# Fitting a helical minibinder to ribonuclease VapC

This site on ribonuclease VapC, from Actinomycetes, poses a problem of mixed chemistry. Aromatic and aliphatic side chains lie among arginines, serines and polar loops, so a binder must cover the greasy surface without stranding the charged and hydrogen-bonding groups beside it. Every structure and effect described here comes from a structure prediction model, and real binding may differ.

The target sequence is: MTTTSIPVAIGDTSGLIAFFNADDKHHAAARATIASIGHLVVSPCILAELDYLLATRKGPHVSNPILGYIASRVASGRWEVPGIGPMLPAVHAVLQDYPGIGLADATNVVLAREFRTNAIVTLDWKHFRMIRPLTPHEAFHMLPGD

The 88-residue starting binder is: MLELQDFVDDLFHELIVMAMNYGSDKAIAEIVQEFNRKARELLKKFEEEISKVDDPEERKRLIEEFKKELKKLQEEYIKKLEEIKKKR

Predicted structure:
Amino acid sequence: MTTTSIPVAIGDTSGLIAFFNADDKHHAAARATIASIGHLVVSPCILAELDYLLATRKGPHVSNPILGYIASRVASGRWEVPGIGPMLPAVHAVLQDYPGIGLADATNVVLAREFRTNAIVTLDWKHFRMIRPLTPHEAFHMLPGD
Amino acid sequence: MLELQDFVDDLFHELIVMAMNYGSDKAIAEIVQEFNRKARELLKKFEEEISKVDDPEERKRLIEEFKKELKKLQEEYIKKLEEIKKKR
């Protein structure tokens, strides 16, 4: 089954960890998924969490080449790391509606609205299934799904 | 050229994934980053050269030759990673 092209998606930590870690059983699916996305949006919250977890698991010298890769993707416009300051009131409202999900997840929910997408690159499929999008979509489209 | 930038970033990503399986040390990280610097220099130089070429078939041929050059560069750095792993 070939994957379809997705114009815009929001990157979540578990999906990005799979993208960089060949030992993750979803590595190949994460790689194919991200290759099919026209524009990947990664919040500063996700970027910091990704770096912390990969450096903790693999050692501190992984941070430099990984950021080099991400910076190159951002420079070409394939990825974006947006500022989130102006959207913090909306992020706060999401946390009030879903108090257990945390700041990074709430930020991703708001970014999905800001970029008019329901697509999230994540392996935490049960978690996001319980959160309703702020767009007219009925549910998030979690990638890689199948 | 966005497609060529995608190609370079894909080759770089492959080296990062490979290097993470060998472990985190400064020498491994430097090998991966040196590939990235050299590949980006080659891409910048190629983009300047190909901007002077109007013939679509010549552009296509030059792009495919450039991709082969980048893959050769990647293979050199894959070997460097493999040699460092053997010494560990």

The binder lays its first helix across the site, helped by the following loop and second helix. Substitutions are always in the binder, and each candidate is built from, and compared with, the best design so far.

## Along the first helix

What happens with D9->Y and Q33->E? Binder D9 forms a salt bridge with target R73 and a hydrogen bond with S72, while Q33 touches target N64 and P65. The predicted effect is strongly negative. Y9 still rests against S72 and R73 but makes neither polar link, and E33 leaves P65. Taking a carboxylate away from an arginine is a plausible cost, though the substitutions are not separated.

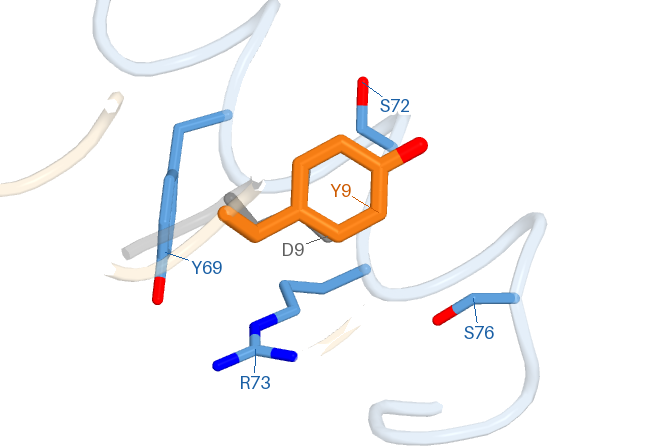
D9->Y near target S72 and R73, with the old side chain gray, the new one orange and target residues blue. Only one of the repeated predictions is pictured each time, with dashes for its possible hydrogen bonds; some don't hold up in repeat predictions, and the text doesn't count them.

How does a candidate with M20->F, Y22->M, S24->D and K60->R fare? Binder M20 touches target F20, K58 and V62, and S24 meets target G59 and the H61 backbone; Y22 and K60 have no lasting contact. It outperforms in silico, and all four substitutions are carried forward. The new phenylalanine also reaches target N21, L54 and I66, while D24 keeps the backbone hydrogen bond and settles against H61. A ring filling this largely hydrophobic pocket may explain the gain, but the credit belongs to the set.

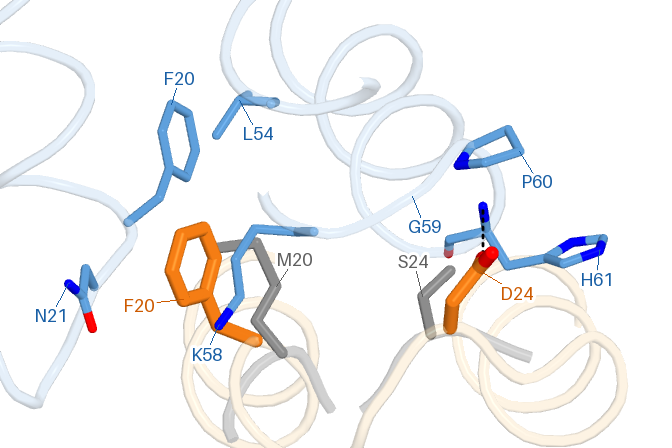
M20->F and S24->D near target F20, L54, K58 and H61.

What about Q5->A, D9->Q, H13->Y and A29->L? Binder Q5 touches target S76, D9 pairs with R73, and A29 meets H61. Binder H13 hydrogen-bonds to the target F19 backbone amid F20, R31 and Y69. Predicted affinity is much lower. Y13 keeps the histidine's contacts and L29 adds target P65, but A5 loses touch. Q9 makes hydrogen bonds without a salt bridge, which suggests that charge matters here.

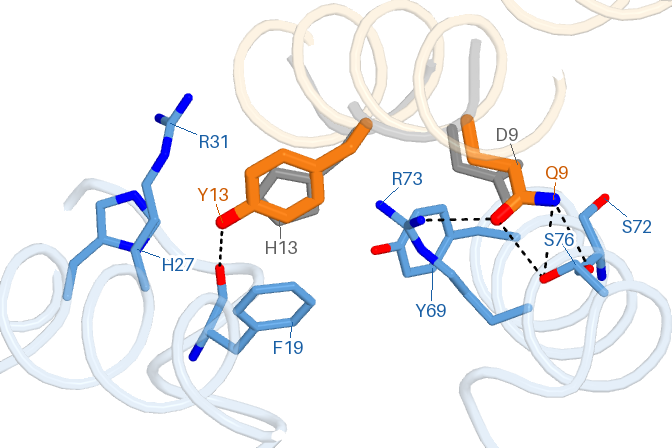
H13->Y and D9->Q near target F19, R31, Y69 and R73.

And if H13->Y comes only with R40->Q, where the binder's arginine hydrogen-bonds to target S72? The predicted effect is positive, and this becomes the best design so far. Q40 keeps that bond, and Y13 keeps the same partners, including the F19 backbone. A larger ring may fill the aromatic surroundings better, or removing a positive charge near target R73 may help. The contacts cannot decide between them.

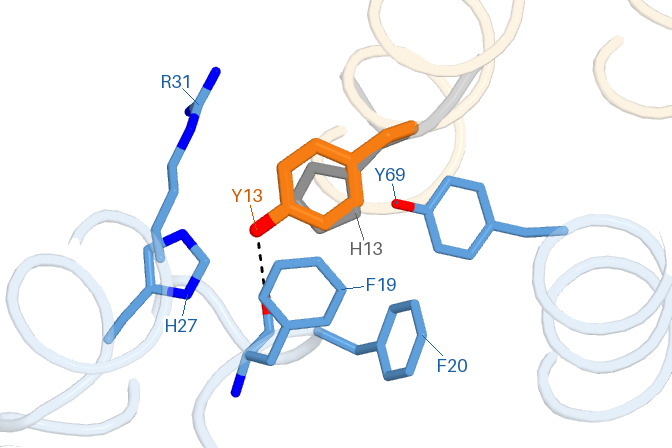
H13->Y among target F19, F20, R31 and Y69.

## Around the target's serines and Y69

Do L2->V, D9->E, F12->K and Q40->N change the picture? Binder L2 lies against target S76 and R78, F12 against Y69, and both D9 and Q40 hydrogen-bond to S72. This candidate underperforms in silico. E9 loses the R73 salt bridge, although binder D10 picks one up. K12 trades Y69 for a hydrogen bond to S72, N40 falls out of reach, and V2 only grazes R78. Any of these losses could contribute.

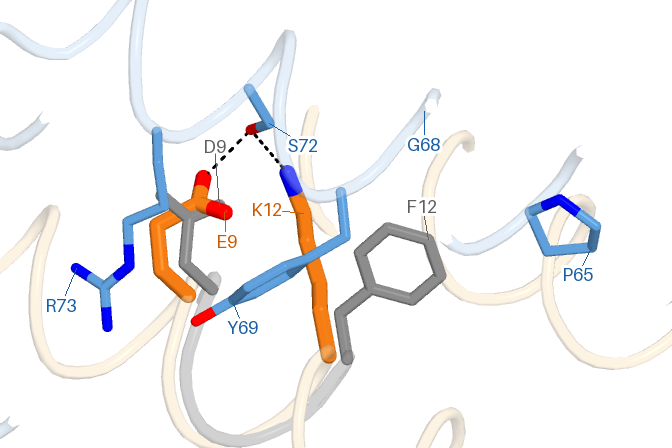
D9->E and F12->K near target Y69, S72 and R73.

What follows from Q5->R and Q33->I, when binder Q5 hydrogen-bonds to target S72 and Q33 rests on P65? Predicted affinity is essentially unchanged, so neither is kept. R5 moves to target S76 and I33 stays on P65. These peripheral positions seem to allow some freedom.

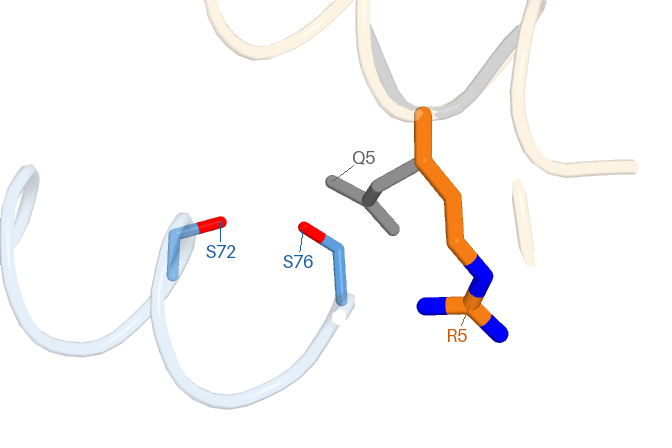
Q5->R beside target S72 and S76.

How do D9->M and I16->V play out? D9 has its polar links to target S72 and R73, and binder I16 sits among target F20, P65, I66 and Y69. Predicted affinity is lower. Methionine offers only nonpolar contact, and valine, one carbon shorter than isoleucine, no longer reaches Y69. Both changes could weaken the fit.

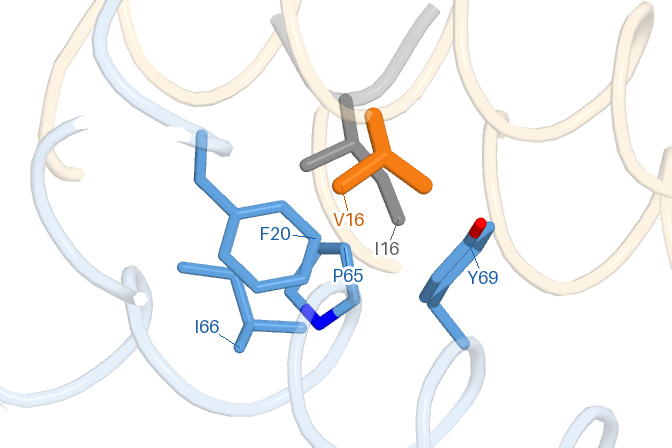
I16->V among target F20, P65, I66 and Y69.

Suppose I16->V is paired instead with F12->E, where both old side chains touch target Y69? The predicted effect is negative. V16 again falls short of Y69, while E12 stays against it. Replacing a ring with a charge and shortening its neighbor probably leaves the target's tyrosine poorly covered.

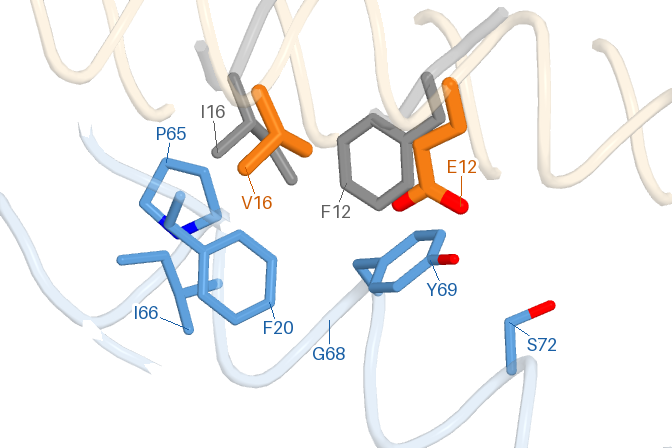
I16->V and F12->E near target P65, I66 and Y69.

## The pocket by L54 and the helix's other contacts

What do F20->M and D24->V bring? Binder F20 occupies the pocket lined by target F20, L54, K58, V62 and I66, and D24 hydrogen-bonds to the target H61 backbone. The candidate underperforms in silico. Methionine loses target F20, N21 and I66, and valine cannot make the side-chain hydrogen bond. Binder N21 also loses its bonds to target N21 and D23, so the whole turn may sit less snugly.

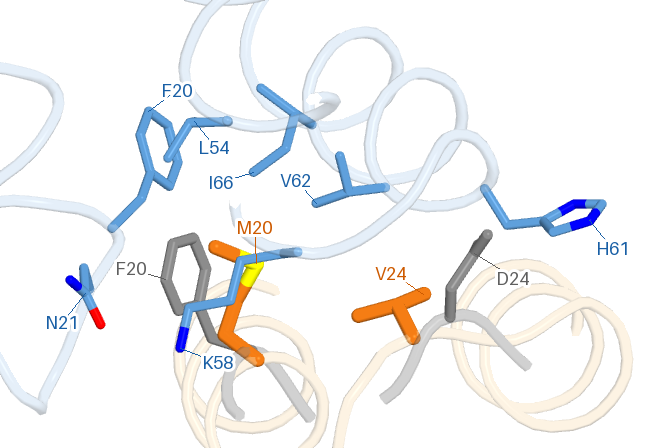
F20->M and D24->V near target L54, K58, H61 and V62.

Where do D9->E, F12->L, F20->L and Q33->I lead? The old residues meet target R73, Y69, the pocket and P65, respectively. Predicted affinity is far lower. E9 keeps the salt bridge this time, L12 stays on Y69 and I33 on P65, but L20 misses target N21 and L54. An underfilled pocket is one likely cause, and the salt bridge evidently does not ensure a good result.

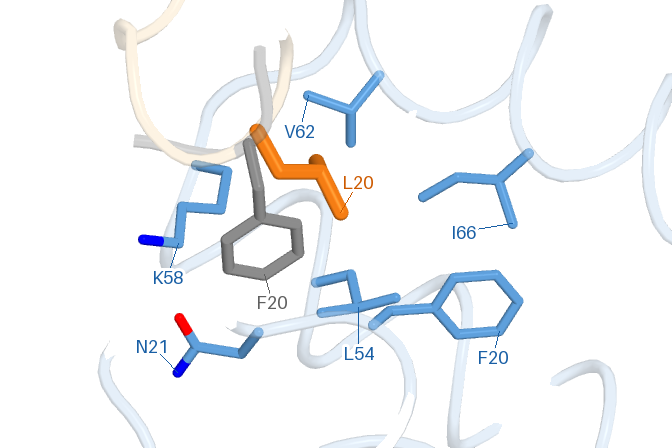
F20->L among target F20, L54, K58 and I66.

What comes of L2->V and E14->F, given that binder L2 touches target S76 and R78 and E14 forms a salt bridge with R31? The predicted effect is neutral, and neither is adopted. V2 retains R78, while F14 has no persistent partner. Unless the changes offset each other, this salt bridge appears to contribute little.

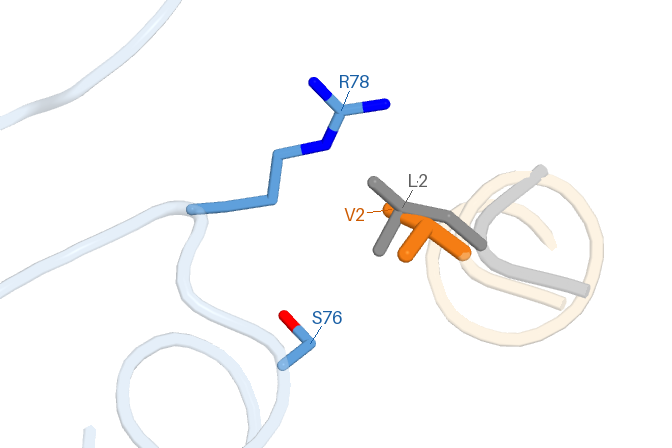
L2->V beside target S76 and R78.

How about E14->D and F20->Y, at the binder's partner for target R31 and its pocket residue? The candidate performs about equally in silico and is not carried forward. D14 keeps the salt bridge, and Y20 keeps all the phenylalanine's partners. The pocket seems to accept a hydroxyl when the six-membered ring remains.

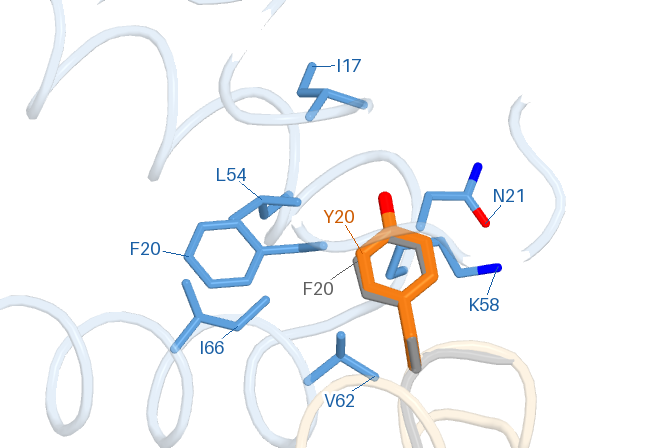
F20->Y among target F20, N21, L54 and K58.

What is the effect of V17->L and V32->A? Binder V17 nestles against target F20, A22 and H27, while V32 just brushes P65. Predicted affinity is lower. L17 keeps the same partners and A32 touches P65, but the binder's F20 loses the target's F20, and binder N21 loses hydrogen bonds to target N21 and D23. The longer leucine may nudge these neighbors out of place.

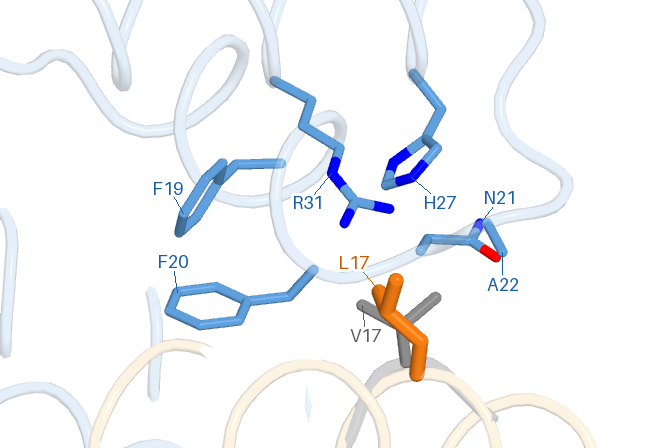
V17->L beside target F20, A22 and H27.

What happens under Y13->F and I16->T? Binder Y13 hydrogen-bonds to the target F19 backbone, and I16 covers the hydrophobic patch that includes target Y69. The candidate underperforms by a wide margin in silico. F13 keeps the ring contacts but has no hydroxyl for that bond. T16 loses Y69 and brings a polar group into greasy surroundings. Each could plausibly be costly.

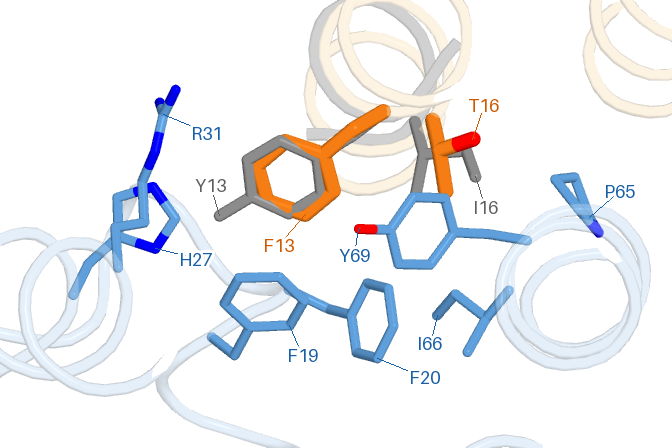
Y13->F and I16->T near target F19, F20, I66 and Y69.

## From the R73 end to the H61 loop

How does the binder respond to D9->E, F12->L, F20->H and D24->P? These positions meet target R73, Y69, the pocket and the H61 backbone, respectively. The predicted effect is strongly negative. The model cannot place the binder reliably, so there are no contacts to interpret. Histidine is smaller and more polar than phenylalanine, and proline constrains the loop, but these are only possible reasons.

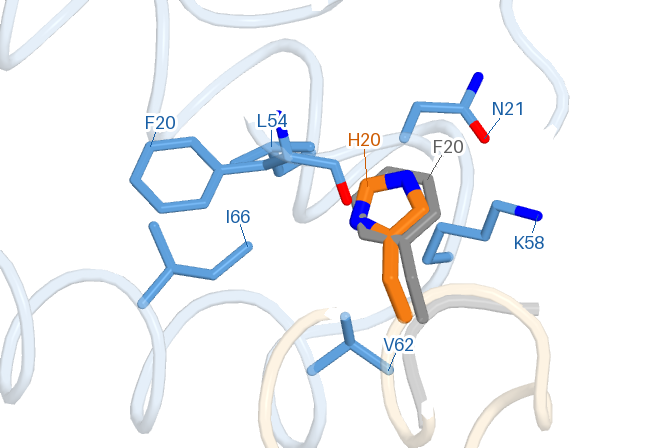
F20->H with target F20, L54, K58 and V62.

What about L2->Q, D9->T, K26->Y and Q33->F? Binder L2 touches target S76 and R78, D9 bonds with S72 and R73, K26 rests on H61, and Q33 on P65. Predicted affinity is lower. The new rings keep those partners, but Q2 leaves R78 and T9 makes neither of aspartate's polar links. Binder D10 pairs with target R73 instead, apparently without making up the loss.

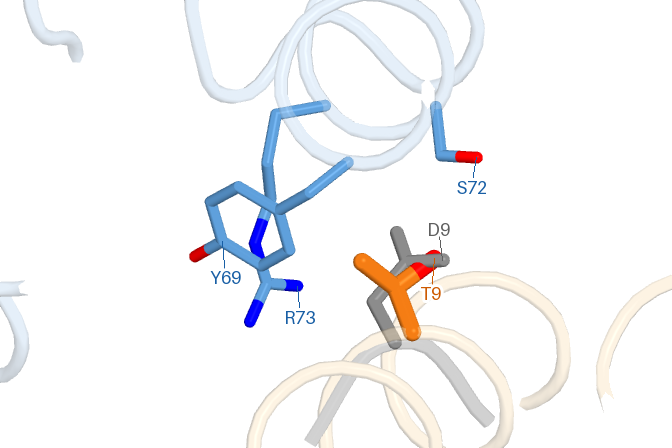
D9->T beside target Y69, S72 and R73.

What do D9->I, E14->D, F20->N and D24->V do together? The old residues engage target R73, R31, the pocket and H61, respectively. Predicted affinity is much lower, and no trustworthy bound arrangement emerges. E14->D appeared in a neutral candidate, so suspicion falls on the others, which remove polar links and put a small amide where a ring sat.

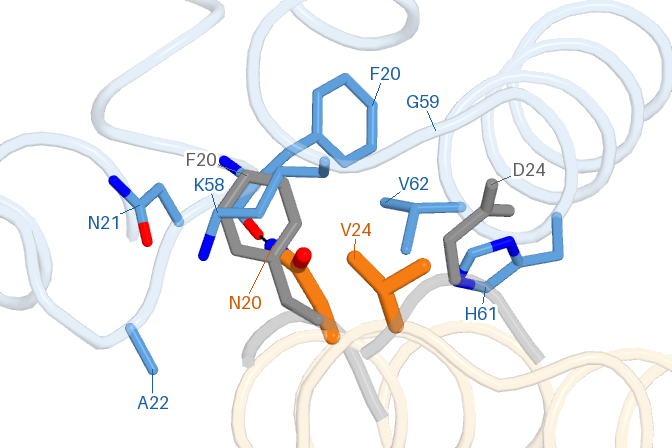
F20->N and D24->V with target F20, K58, H61 and V62.

And L2->I, F20->I, D24->F and D25->N? Binder L2 lies on target S76 and R78, F20 fills the pocket, D24 bonds to the H61 backbone, and D25 skims H61. This candidate underperforms in silico. I2 and N25 make only marginal contact, and I20 misses target N21, L54 and I66. F24 spreads over target H61, V62 and P65 and forms a backbone bond with K58, but loses the H61 bond. Added loop contact seemingly cannot offset these losses.

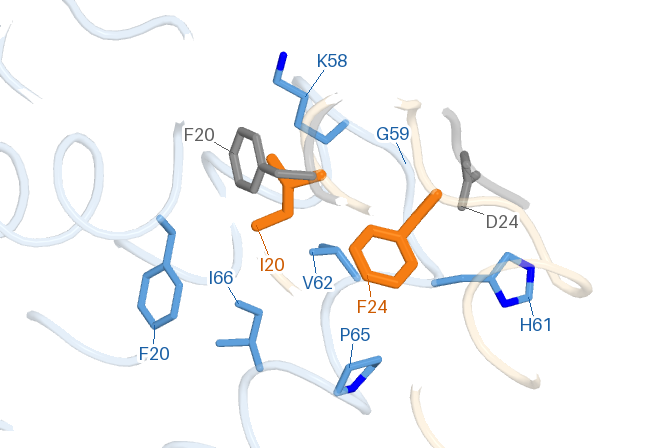
F20->I and D24->F near target K58, H61, V62 and P65.

## The interface as a whole

The best design overall carries H13->Y, M20->F, Y22->M, S24->D, R40->Q and K60->R. It far outperforms the starting binder in silico, and its interface is predicted with confidence.

Its sequence is: MLELQDFVDDLFYELIVMAFNMGDDKAIAEIVQEFNRKAQELLKKFEEEISKVDDPEERRRLIEEFKKELKKLQEEYIKKLEEIKKKR

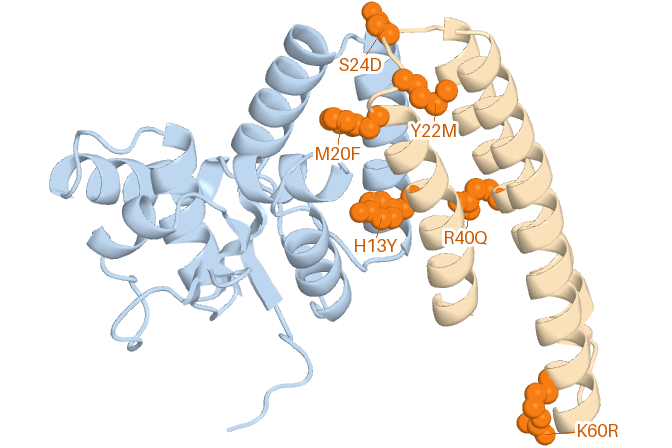
The final complex, with the target pale blue, the binder pale orange and side chains that differ from the start as orange spheres.

Because substitutions came in groups, preferences at single positions remain inferences. The predictions favor phenylalanine or tyrosine at binder position 20, reaching target L54 and I66, and tyrosine at 13, combining ring contacts with a hydrogen bond to the target F19 backbone. Between these, they favor isoleucine at 16 and valine at 17, with phenylalanine at 12 helping to cover target Y69.

At the ends of this hydrophobic stretch, the predictions favor aspartate at binder position 9, facing target S72 and R73, and aspartate at 24, bonded to the target H61 backbone. Every candidate that replaces either aspartate does worse, even with glutamate at 9. Binder positions 2, 5, 14 and 33 look more forgiving. The changes to avoid are smaller or nonaromatic side chains at 20, shortening 16, lengthening 17, removing the hydrogen-bonding group at 13, and trading either aspartate for hydrophobic bulk.